# Side-chain substitutions in an antibody Fv directed at an acyl carrier protein

An acidic surface with exposed hydrophobic side chains poses a double problem: a binder must cover the nonpolar atoms without stranding nearby carboxylates away from water. The site considered here is such a surface, a largely helical face of the acyl carrier protein from a Porticoccaceae bacterium. All structures and effects on binding are computed, not measured, and may be mistaken.

Target sequence: MDDSNQSAVEKTVREFIGKNPAVKSNHVEMDMSLKDLNIDSLEKLSIGMDLEDEYSIEFTDEEIEEFATVSDVVTAVETALTAKTEAQVASTPPQQSQHKTSGTNHSI

Starting antibody Fv: VH: QVQLQQSAAELARPGASVKMSCKASGYTFTNNLMHWIKQRPGQGLEWIGYINESNGRTEYNQKFRDKTTLTADKSSSTAYMQLSSLTSEDSAVYYCARWVVGSSSKIYWGQGTLVTVSA VL: QAVVTQESALTTSPGETVTLTCRSSTGAIDEGNYANWVQEKPDHLFTGLIGGTGNRFPGVPARFSGSLIGDKAALTITGAQTEDEAIYFCALLHIRRLVFGGGTKLTVL

Predicted structure:
Amino acid sequence: MDDSNQSAVEKTVREFIGKNPAVKSNHVEMDMSLKDLNIDSLEKLSIGMDLEDEYSIEFTDEEIEEFATVSDVVTAVETALTAKTEAQVASTPPQQSQHKTSGTNHSI
Amino acid sequence: QVQLQQSAAELARPGASVKMSCKASGYTFTNNLMHWIKQRPGQGLEWIGYINESNGRTEYNQKFRDKTTLTADKSSSTAYMQLSSLTSEDSAVYYCARWVVGSSSKIYWGQGTLVTVSA
Amino acid sequence: QAVVTQESALTTSPGETVTLTCRSSTGAIDEGNYANWVQEKPDHLFTGLIGGTGNRFPGVPARFSGSLIGDKAALTITGAQTEDEAIYFCALLHIRRLVFGGGTKLTVL
């Protein structure tokens, strides 16, 4: 079971929200409304993009707009991570090459 | 204070390409999106697209998708726009712009780069 | 795709109050669209006037104000002056996309 992964995502999301300069609360709890934390549409976008970078995931604009609570954001990250894992199982991503060769590297 | 410094005017021939730059300075950007806007006399302002300077993600207005390529160099805080297969319709002033959160969500503009396409 | 509509032209006189409007085809404009108003004068001189619906840029005269009126964003010039003759664009943010109106040419006679 991945309780530690869920807990890690929850902690990271709460941290990313809590460090936002607009947020005045000492506590960021899962059931809190983003509006009540003083997070507007640009702040939601900023938080969403920071999480995209942190987890190497993508949110649609519609997903970001629909963030209403801290829990919604956590769920969105978890859903995107699950989709990313399923896509990786279904296909092999291209590997980044350190050397481009048309022959054997060992000849060097 | 937010400043966006754009590269110098470009004179080009039809069919060529140009690449212009927009360097951001002024310290506190709370998001990484750099927007690009086209202005022609009588055509108003057209949004070209944005680039997320932190990860290179782009979104284009469909009208400009085959015309433009947006790139960025995170280490120098510089965004680039390349226009390809130039025609007279590409003669315009091109602006970079950013949102600055904490300044009441204002758009700050670069000074513009004039592109002139002539035979 | 969103289409943003503005009056094509308005005429006013010095000292009059004039209101320019901005409407979105996708629905009512609200605070989450962060309506910006930009003034264009000859030689492509762009001056930001209003951001985030009603917040004046530094140095913008108090006669310029922004608001939401019904489903629209509005720029009001209270006591128009001859130097206010210009083209005024509204810009709306739709999440990560900017959409511009066609601009309103304001004539002050």

Numbering is sequential along each chain. Antibody residues are labelled heavy-chain or light-chain, and each variant is built on the running best and compared with it.

## 1. Light-chain p.Arg96Lys

Light-chain Arg96, in CDR-L3, lies against target Leu45, forms salt bridges with Glu52 and Asp61, and hydrogen-bonds to the Phe59 backbone. The lysine variant ranks lower than the starting design. It yields no reliable binding pose, so its contacts are unknown. Lysine keeps the charge, but its single amine probably cannot span the partners of a broad guanidinium group.

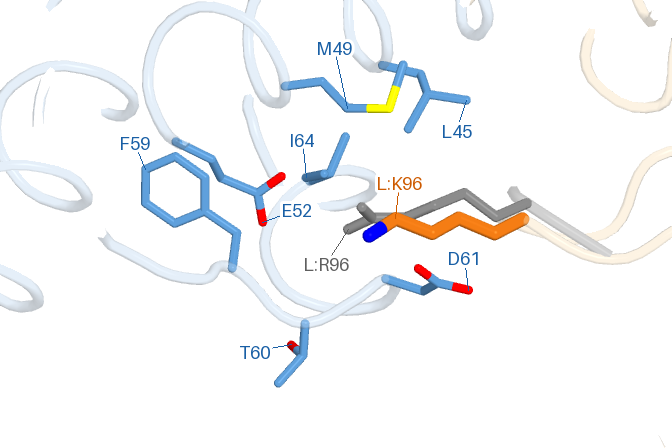
Light-chain p.Arg96Lys overlaid on the earlier pose, with the old side chain gray, the new one orange, and target residues including Glu52, Phe59 and Asp61 blue. Here and below, any dashes link polar atoms that lie close in one sampled model; the description keeps to bonds found in a majority of the models.

## 2. Light-chain p.Arg96Asn

Asparagine replaces the same arginine between target Glu52 and Asp61. Predicted binding is reduced, and again the pose is uncertain. Asparagine can donate hydrogen bonds but is short and neutral. Together with the lysine result, this suggests that the position needs arginine's reach and geometry as well as its charge.

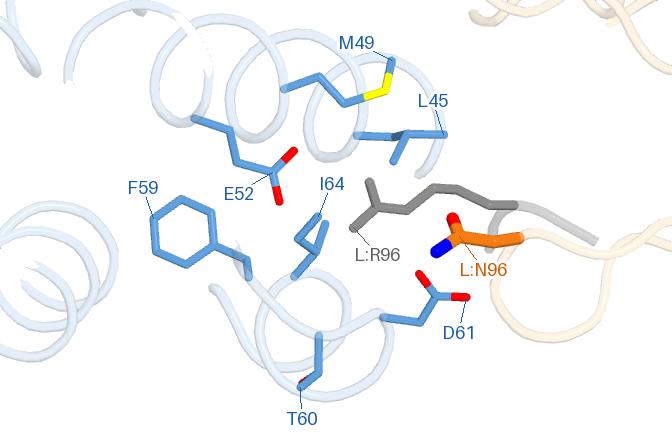
Light-chain p.Arg96Asn overlaid on the earlier pose, near target Leu45, Glu52, Phe59 and Asp61.

## 3. Heavy-chain p.Trp99Tyr

Heavy-chain Trp99, in CDR-H3, only grazes target Leu42. The tyrosine variant scores above the starting design and becomes the running best. The new ring makes no persistent target contact, and light-chain Tyr34 loses its hydrogen bond to the Leu42 backbone. These contacts do not explain the gain, although a smaller ring might let the loop settle more easily.

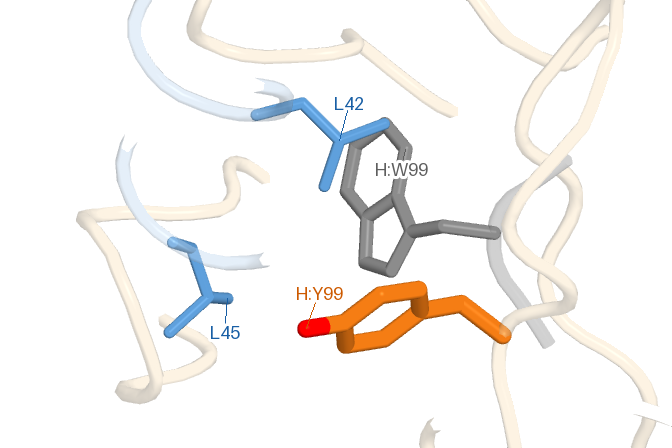
Heavy-chain p.Trp99Tyr with target Leu42 and Leu45.

## 4. Light-chain p.Ile95Phe

Light-chain Ile95, in CDR-L3, rests against target Asp61, Ile64 and Glu65. Phenylalanine is expected to enhance affinity greatly and is carried forward. The pose shifts, and the ring keeps those neighbours while also reaching Ser41 and Lys44. Its larger, flat surface probably fills the space between the target's helical segments better, covering Ile64 and the aliphatic parts of the charged side chains.

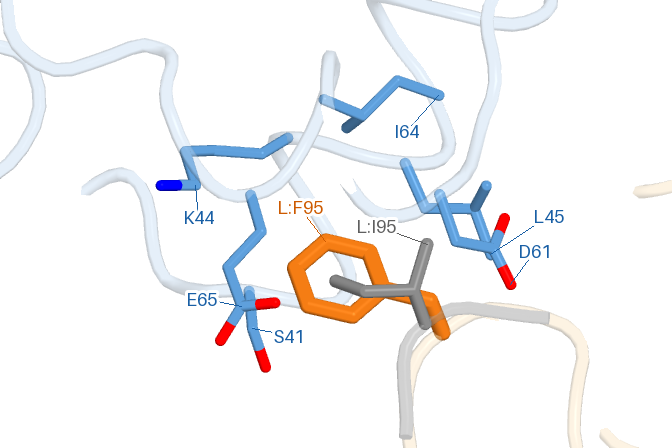
Light-chain p.Ile95Phe among target Ser41, Lys44, Leu45, Asp61, Ile64 and Glu65.

## 5. Light-chain p.Tyr34Met + p.Phe95His

Light-chain Tyr34, in CDR-L1, hydrogen-bonds to target Asp40 and covers Leu42, while light-chain Phe95 spans the patch between Ser41 and Glu65. This pair scores far below the running best. No dependable pose emerges. Methionine lacks the tyrosine hydroxyl, and histidine is smaller and more polar than phenylalanine, so either or both could be responsible.

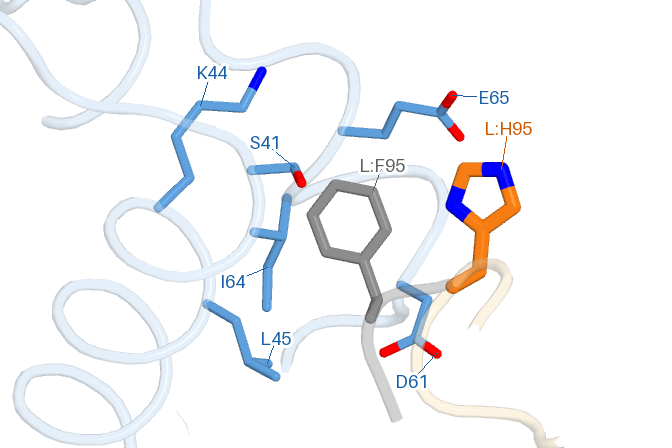
Light-chain p.Phe95His overlaid on the earlier pose, near target Ser41, Lys44, Asp61, Ile64 and Glu65.

## 6. Light-chain p.Gly32Asp

Light-chain Gly32, in CDR-L1, brushes target Ser41. With aspartate here, predicted binding is essentially unchanged, and the substitution is not kept. The new side chain finds no lasting partner on the target, so it may simply remain in water.

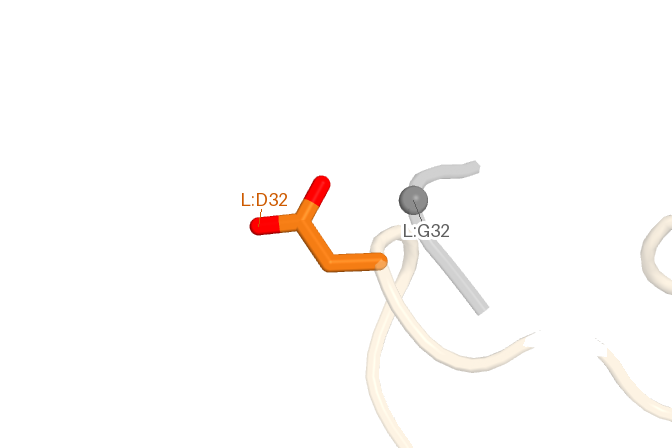
Light-chain p.Gly32Asp, with no target residue close enough to be drawn.

## 7. Heavy-chain p.Asn55Arg

Heavy-chain Asn55, in CDR-H2, hydrogen-bonds to target Asp53. The arginine variant ranks about level with the running best, which stands. Arginine lies along Asp53 and Ser56 without forming a salt bridge. A hydrogen bond appears to be traded for packing of similar value, and the added positive charge brings no evident benefit.

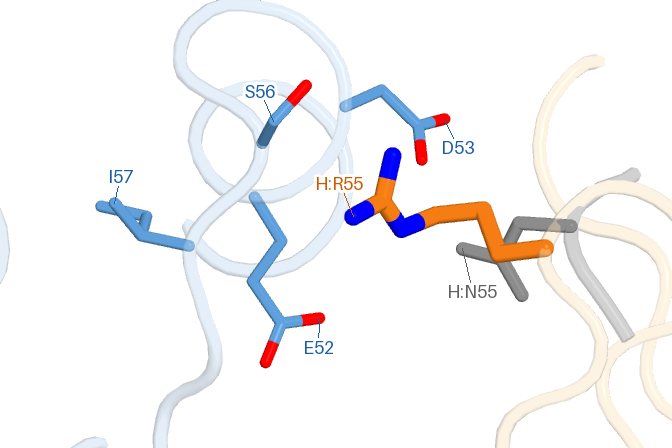
Heavy-chain p.Asn55Arg near target Glu52, Asp53 and Ser56.

## 8. Heavy-chain p.Tyr99Lys + light-chain p.Phe95Tyr

Heavy-chain Tyr99 lightly touches target Leu42 and Leu45 in the running best, and light-chain Phe95 contacts Ser41, Lys44, Asp61, Ile64 and Glu65. The double variant underperforms badly in silico and cannot be placed with confidence. Lysine may bring a charge too near the leucines, or the added hydroxyl may crowd the site that phenylalanine fills. The two effects cannot be separated.

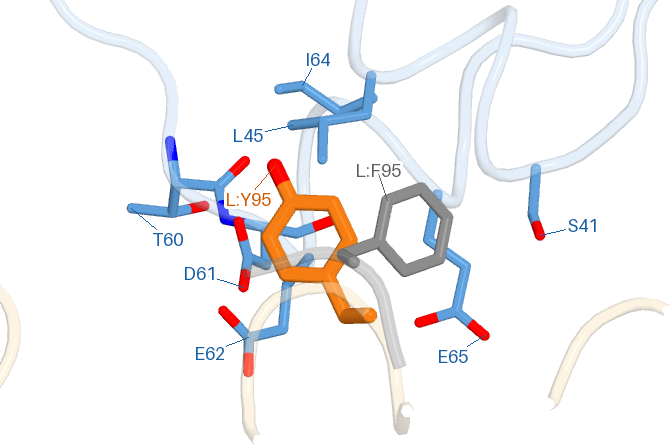
Light-chain p.Phe95Tyr overlaid on the earlier pose, near target Ser41, Leu45, Asp61, Ile64 and Glu65.

## 9. Heavy-chain p.Gly102Asp + light-chain p.Gly32Asp

Heavy-chain Gly102, in CDR-H3, makes glancing contact with target Leu42 and Glu43, as light-chain Gly32 does with Ser41. The combination outperforms the running best in silico, and both substitutions are carried forward. Light-chain Asp32 now sits against Ser41 and hydrogen-bonds to it, while heavy-chain Asp102 only skims Leu42. Heavy-chain Ser54 also gains a hydrogen bond to target Asp53.

Light-chain p.Gly32Asp makes no difference alone, so the gain seems to need the heavy-chain substitution, which is not tested by itself. Replacing that glycine may restrain CDR-H3 and help the other loops seat.

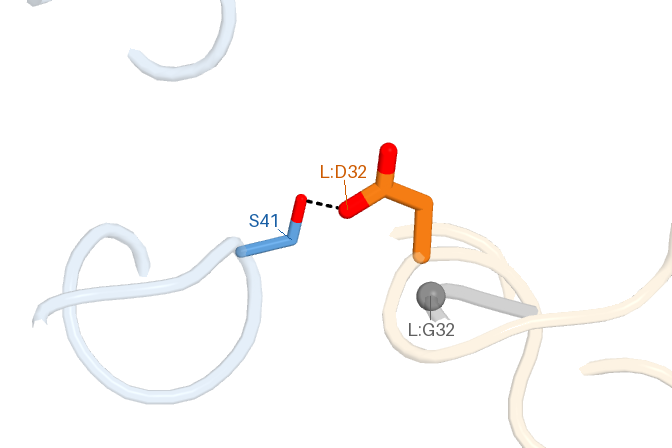
Light-chain p.Gly32Asp beside target Ser41.

## 10. Heavy-chain p.Ser103Gly + light-chain p.Arg97Ser

Heavy-chain Ser103 has marginal contact with target Leu42, and light-chain Arg97 forms a salt bridge with Glu62. The variant ranks lower and is set aside. The glycine makes no stable contact, and the new serine merely grazes target Asp61. Light-chain Arg96 gains packing against Asp61, and heavy-chain Glu59 no longer sits close to that like charge, yet these changes do not compensate. The lost salt bridge is a plausible cause, but a more flexible CDR-H3 could contribute.

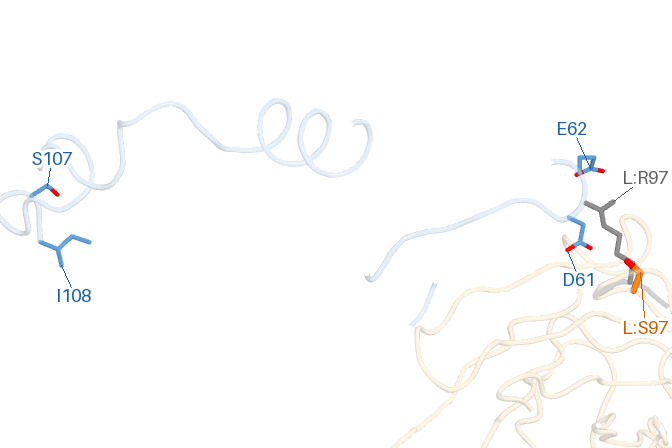
Light-chain p.Arg97Ser near target Asp61 and Glu62.

## 11. Heavy-chain p.Asn32Tyr + light-chain p.Leu93Arg

Neither heavy-chain Asn32, in CDR-H1, nor light-chain Leu93, in CDR-L3, consistently touches the target. Predicted binding is sharply reduced. The replacements make no regular contacts either, but the pose moves, separating heavy-chain Ser54 from target Asp53 and heavy-chain Val101 from Met49. The effect looks indirect, perhaps arising from larger side chains displacing the loops.

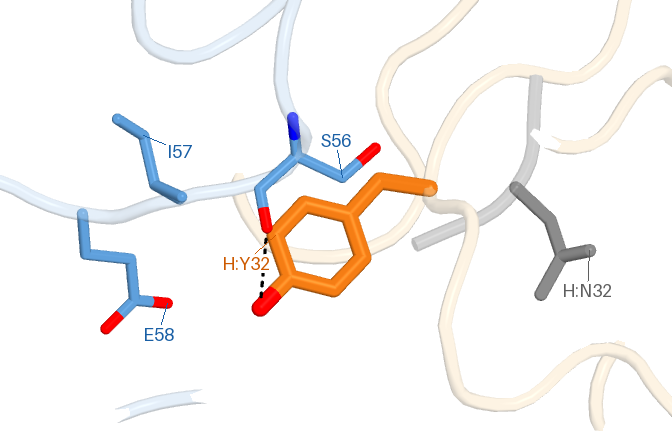
Heavy-chain p.Asn32Tyr near target Ser56, Ile57 and Glu58, with the earlier antibody overlaid on the new pose.

## 12. Heavy-chain p.Thr58Ile

Heavy-chain Thr58, in CDR-H2, has no sustained contact with the target. The isoleucine variant scores about the same as the running best and is not adopted. It too stays clear of the target, which probably leaves its added hydrophobicity unused.

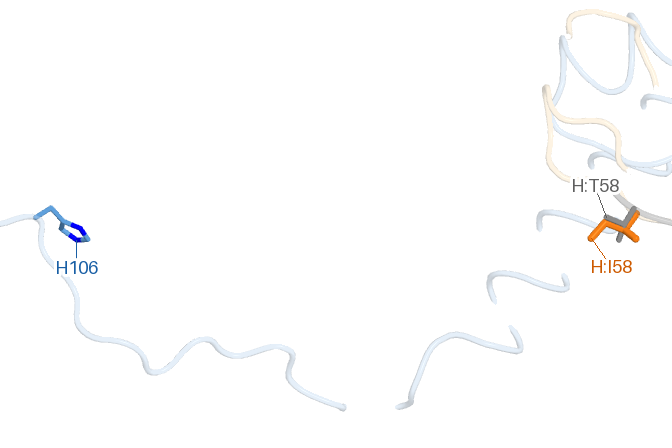
Heavy-chain p.Thr58Ile with target His106.

## 13. Light-chain p.Glu31Asp

Light-chain Glu31, in CDR-L1, lies at the fringe of target Asp40 and Ser41. Shortening it to aspartate leaves predicted binding about unchanged, and the running best stands. The pose shifts and the faint contacts lapse, suggesting that they contribute little.

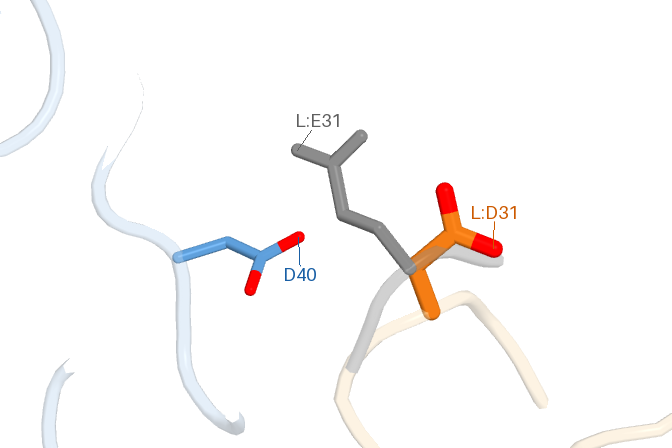
Light-chain p.Glu31Asp near target Asp40.

## 14. Heavy-chain p.Asn32Tyr + light-chain p.Phe57Met

Heavy-chain Asn32 and light-chain Phe57, in CDR-L2, both lack persistent target contacts. The variant ranks alongside the running best and does not replace it. The tyrosine brushes target Met49, while the new methionine stays out of contact. Heavy-chain Ser103 gains hydrogen bonds to target Asp40 and Glu43, without any net advantage.

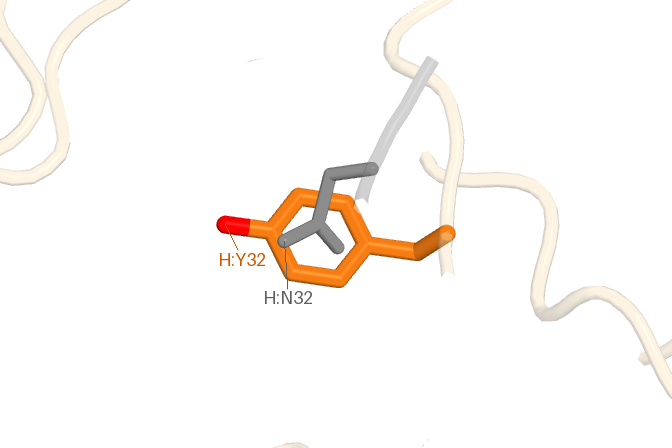
Heavy-chain p.Asn32Tyr, with no target residue near enough to be shown.

## 15. Heavy-chain p.Asn32Tyr

Here tyrosine replaces the non-contacting heavy-chain Asn32 on its own. The substitution is expected to reduce affinity substantially and is not kept. Yet the tyrosine hydrogen-bonds to target Asp50, and heavy-chain Tyr99 gains packing against Leu42, so the contacts do not account for the loss. This substitution could suffice to explain variant 11, while the level result of variant 14 suggests that its cost depends on the rest of the antibody.

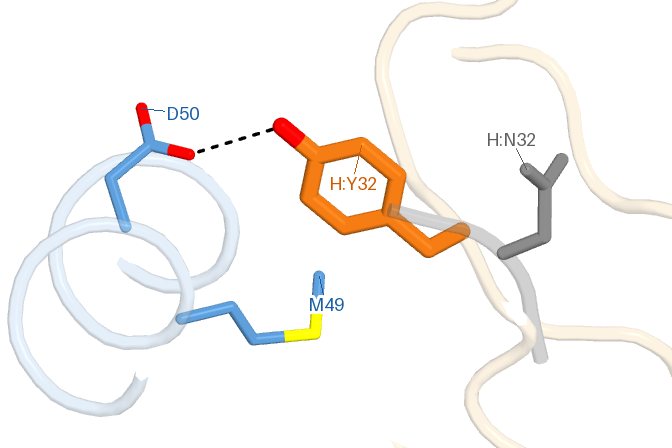
Heavy-chain p.Asn32Tyr beside target Met49 and Asp50.

## The resulting design

The overall best is variant 9, which carries heavy-chain p.Trp99Tyr + p.Gly102Asp and light-chain p.Gly32Asp + p.Ile95Phe. It ranks far higher than the starting design, and its interface is predicted with confidence.

Final antibody Fv: VH: QVQLQQSAAELARPGASVKMSCKASGYTFTNNLMHWIKQRPGQGLEWIGYINESNGRTEYNQKFRDKTTLTADKSSSTAYMQLSSLTSEDSAVYYCARYVVDSSSKIYWGQGTLVTVSA VL: QAVVTQESALTTSPGETVTLTCRSSTGAIDEDNYANWVQEKPDHLFTGLIGGTGNRFPGVPARFSGSLIGDKAALTITGAQTEDEAIYFCALLHFRRLVFGGGTKLTVL

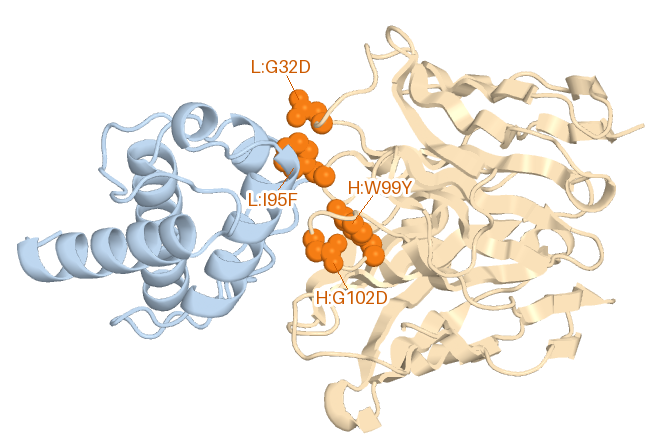
The whole final complex, with the target pale blue, the antibody pale orange, and side chains that differ from the start as orange spheres.

## What this target wants from a binder

The predictions favor a CDR-L3 that combines a nonpolar ring with well-placed arginines. Light-chain Phe95 covers target Ser41, Leu45, Asp61, Ile64 and Glu65, and gives the largest gain. Light-chain Arg96 links Glu52, Asp61 and the Phe59 backbone, and neither lysine nor asparagine stands in for it. Light-chain Arg97 pairs with Glu62, though its contribution is not isolated.

In the modelled complex, heavy-chain Asn31, Leu33 and Val101 cover target Met49, and light-chain Tyr34 covers Leu42 while hydrogen-bonding to Asp40. Heavy-chain Arg57 engages Glu52, and heavy-chain Ser54 and Asn55 hydrogen-bond to Asp53. Tyrosine is preferred to tryptophan at heavy-chain 99, and aspartates at heavy-chain 102 and light-chain 32 are favored together.

The predictions argue against replacing light-chain Arg96 and against introducing tyrosine alone at heavy-chain 32. More polar rings at light-chain 95 are suspect, although they appear only in double variants. Overall charge is a poor guide on this acidic surface: an extra arginine at heavy-chain 55 adds nothing, whereas the best design gains two aspartates.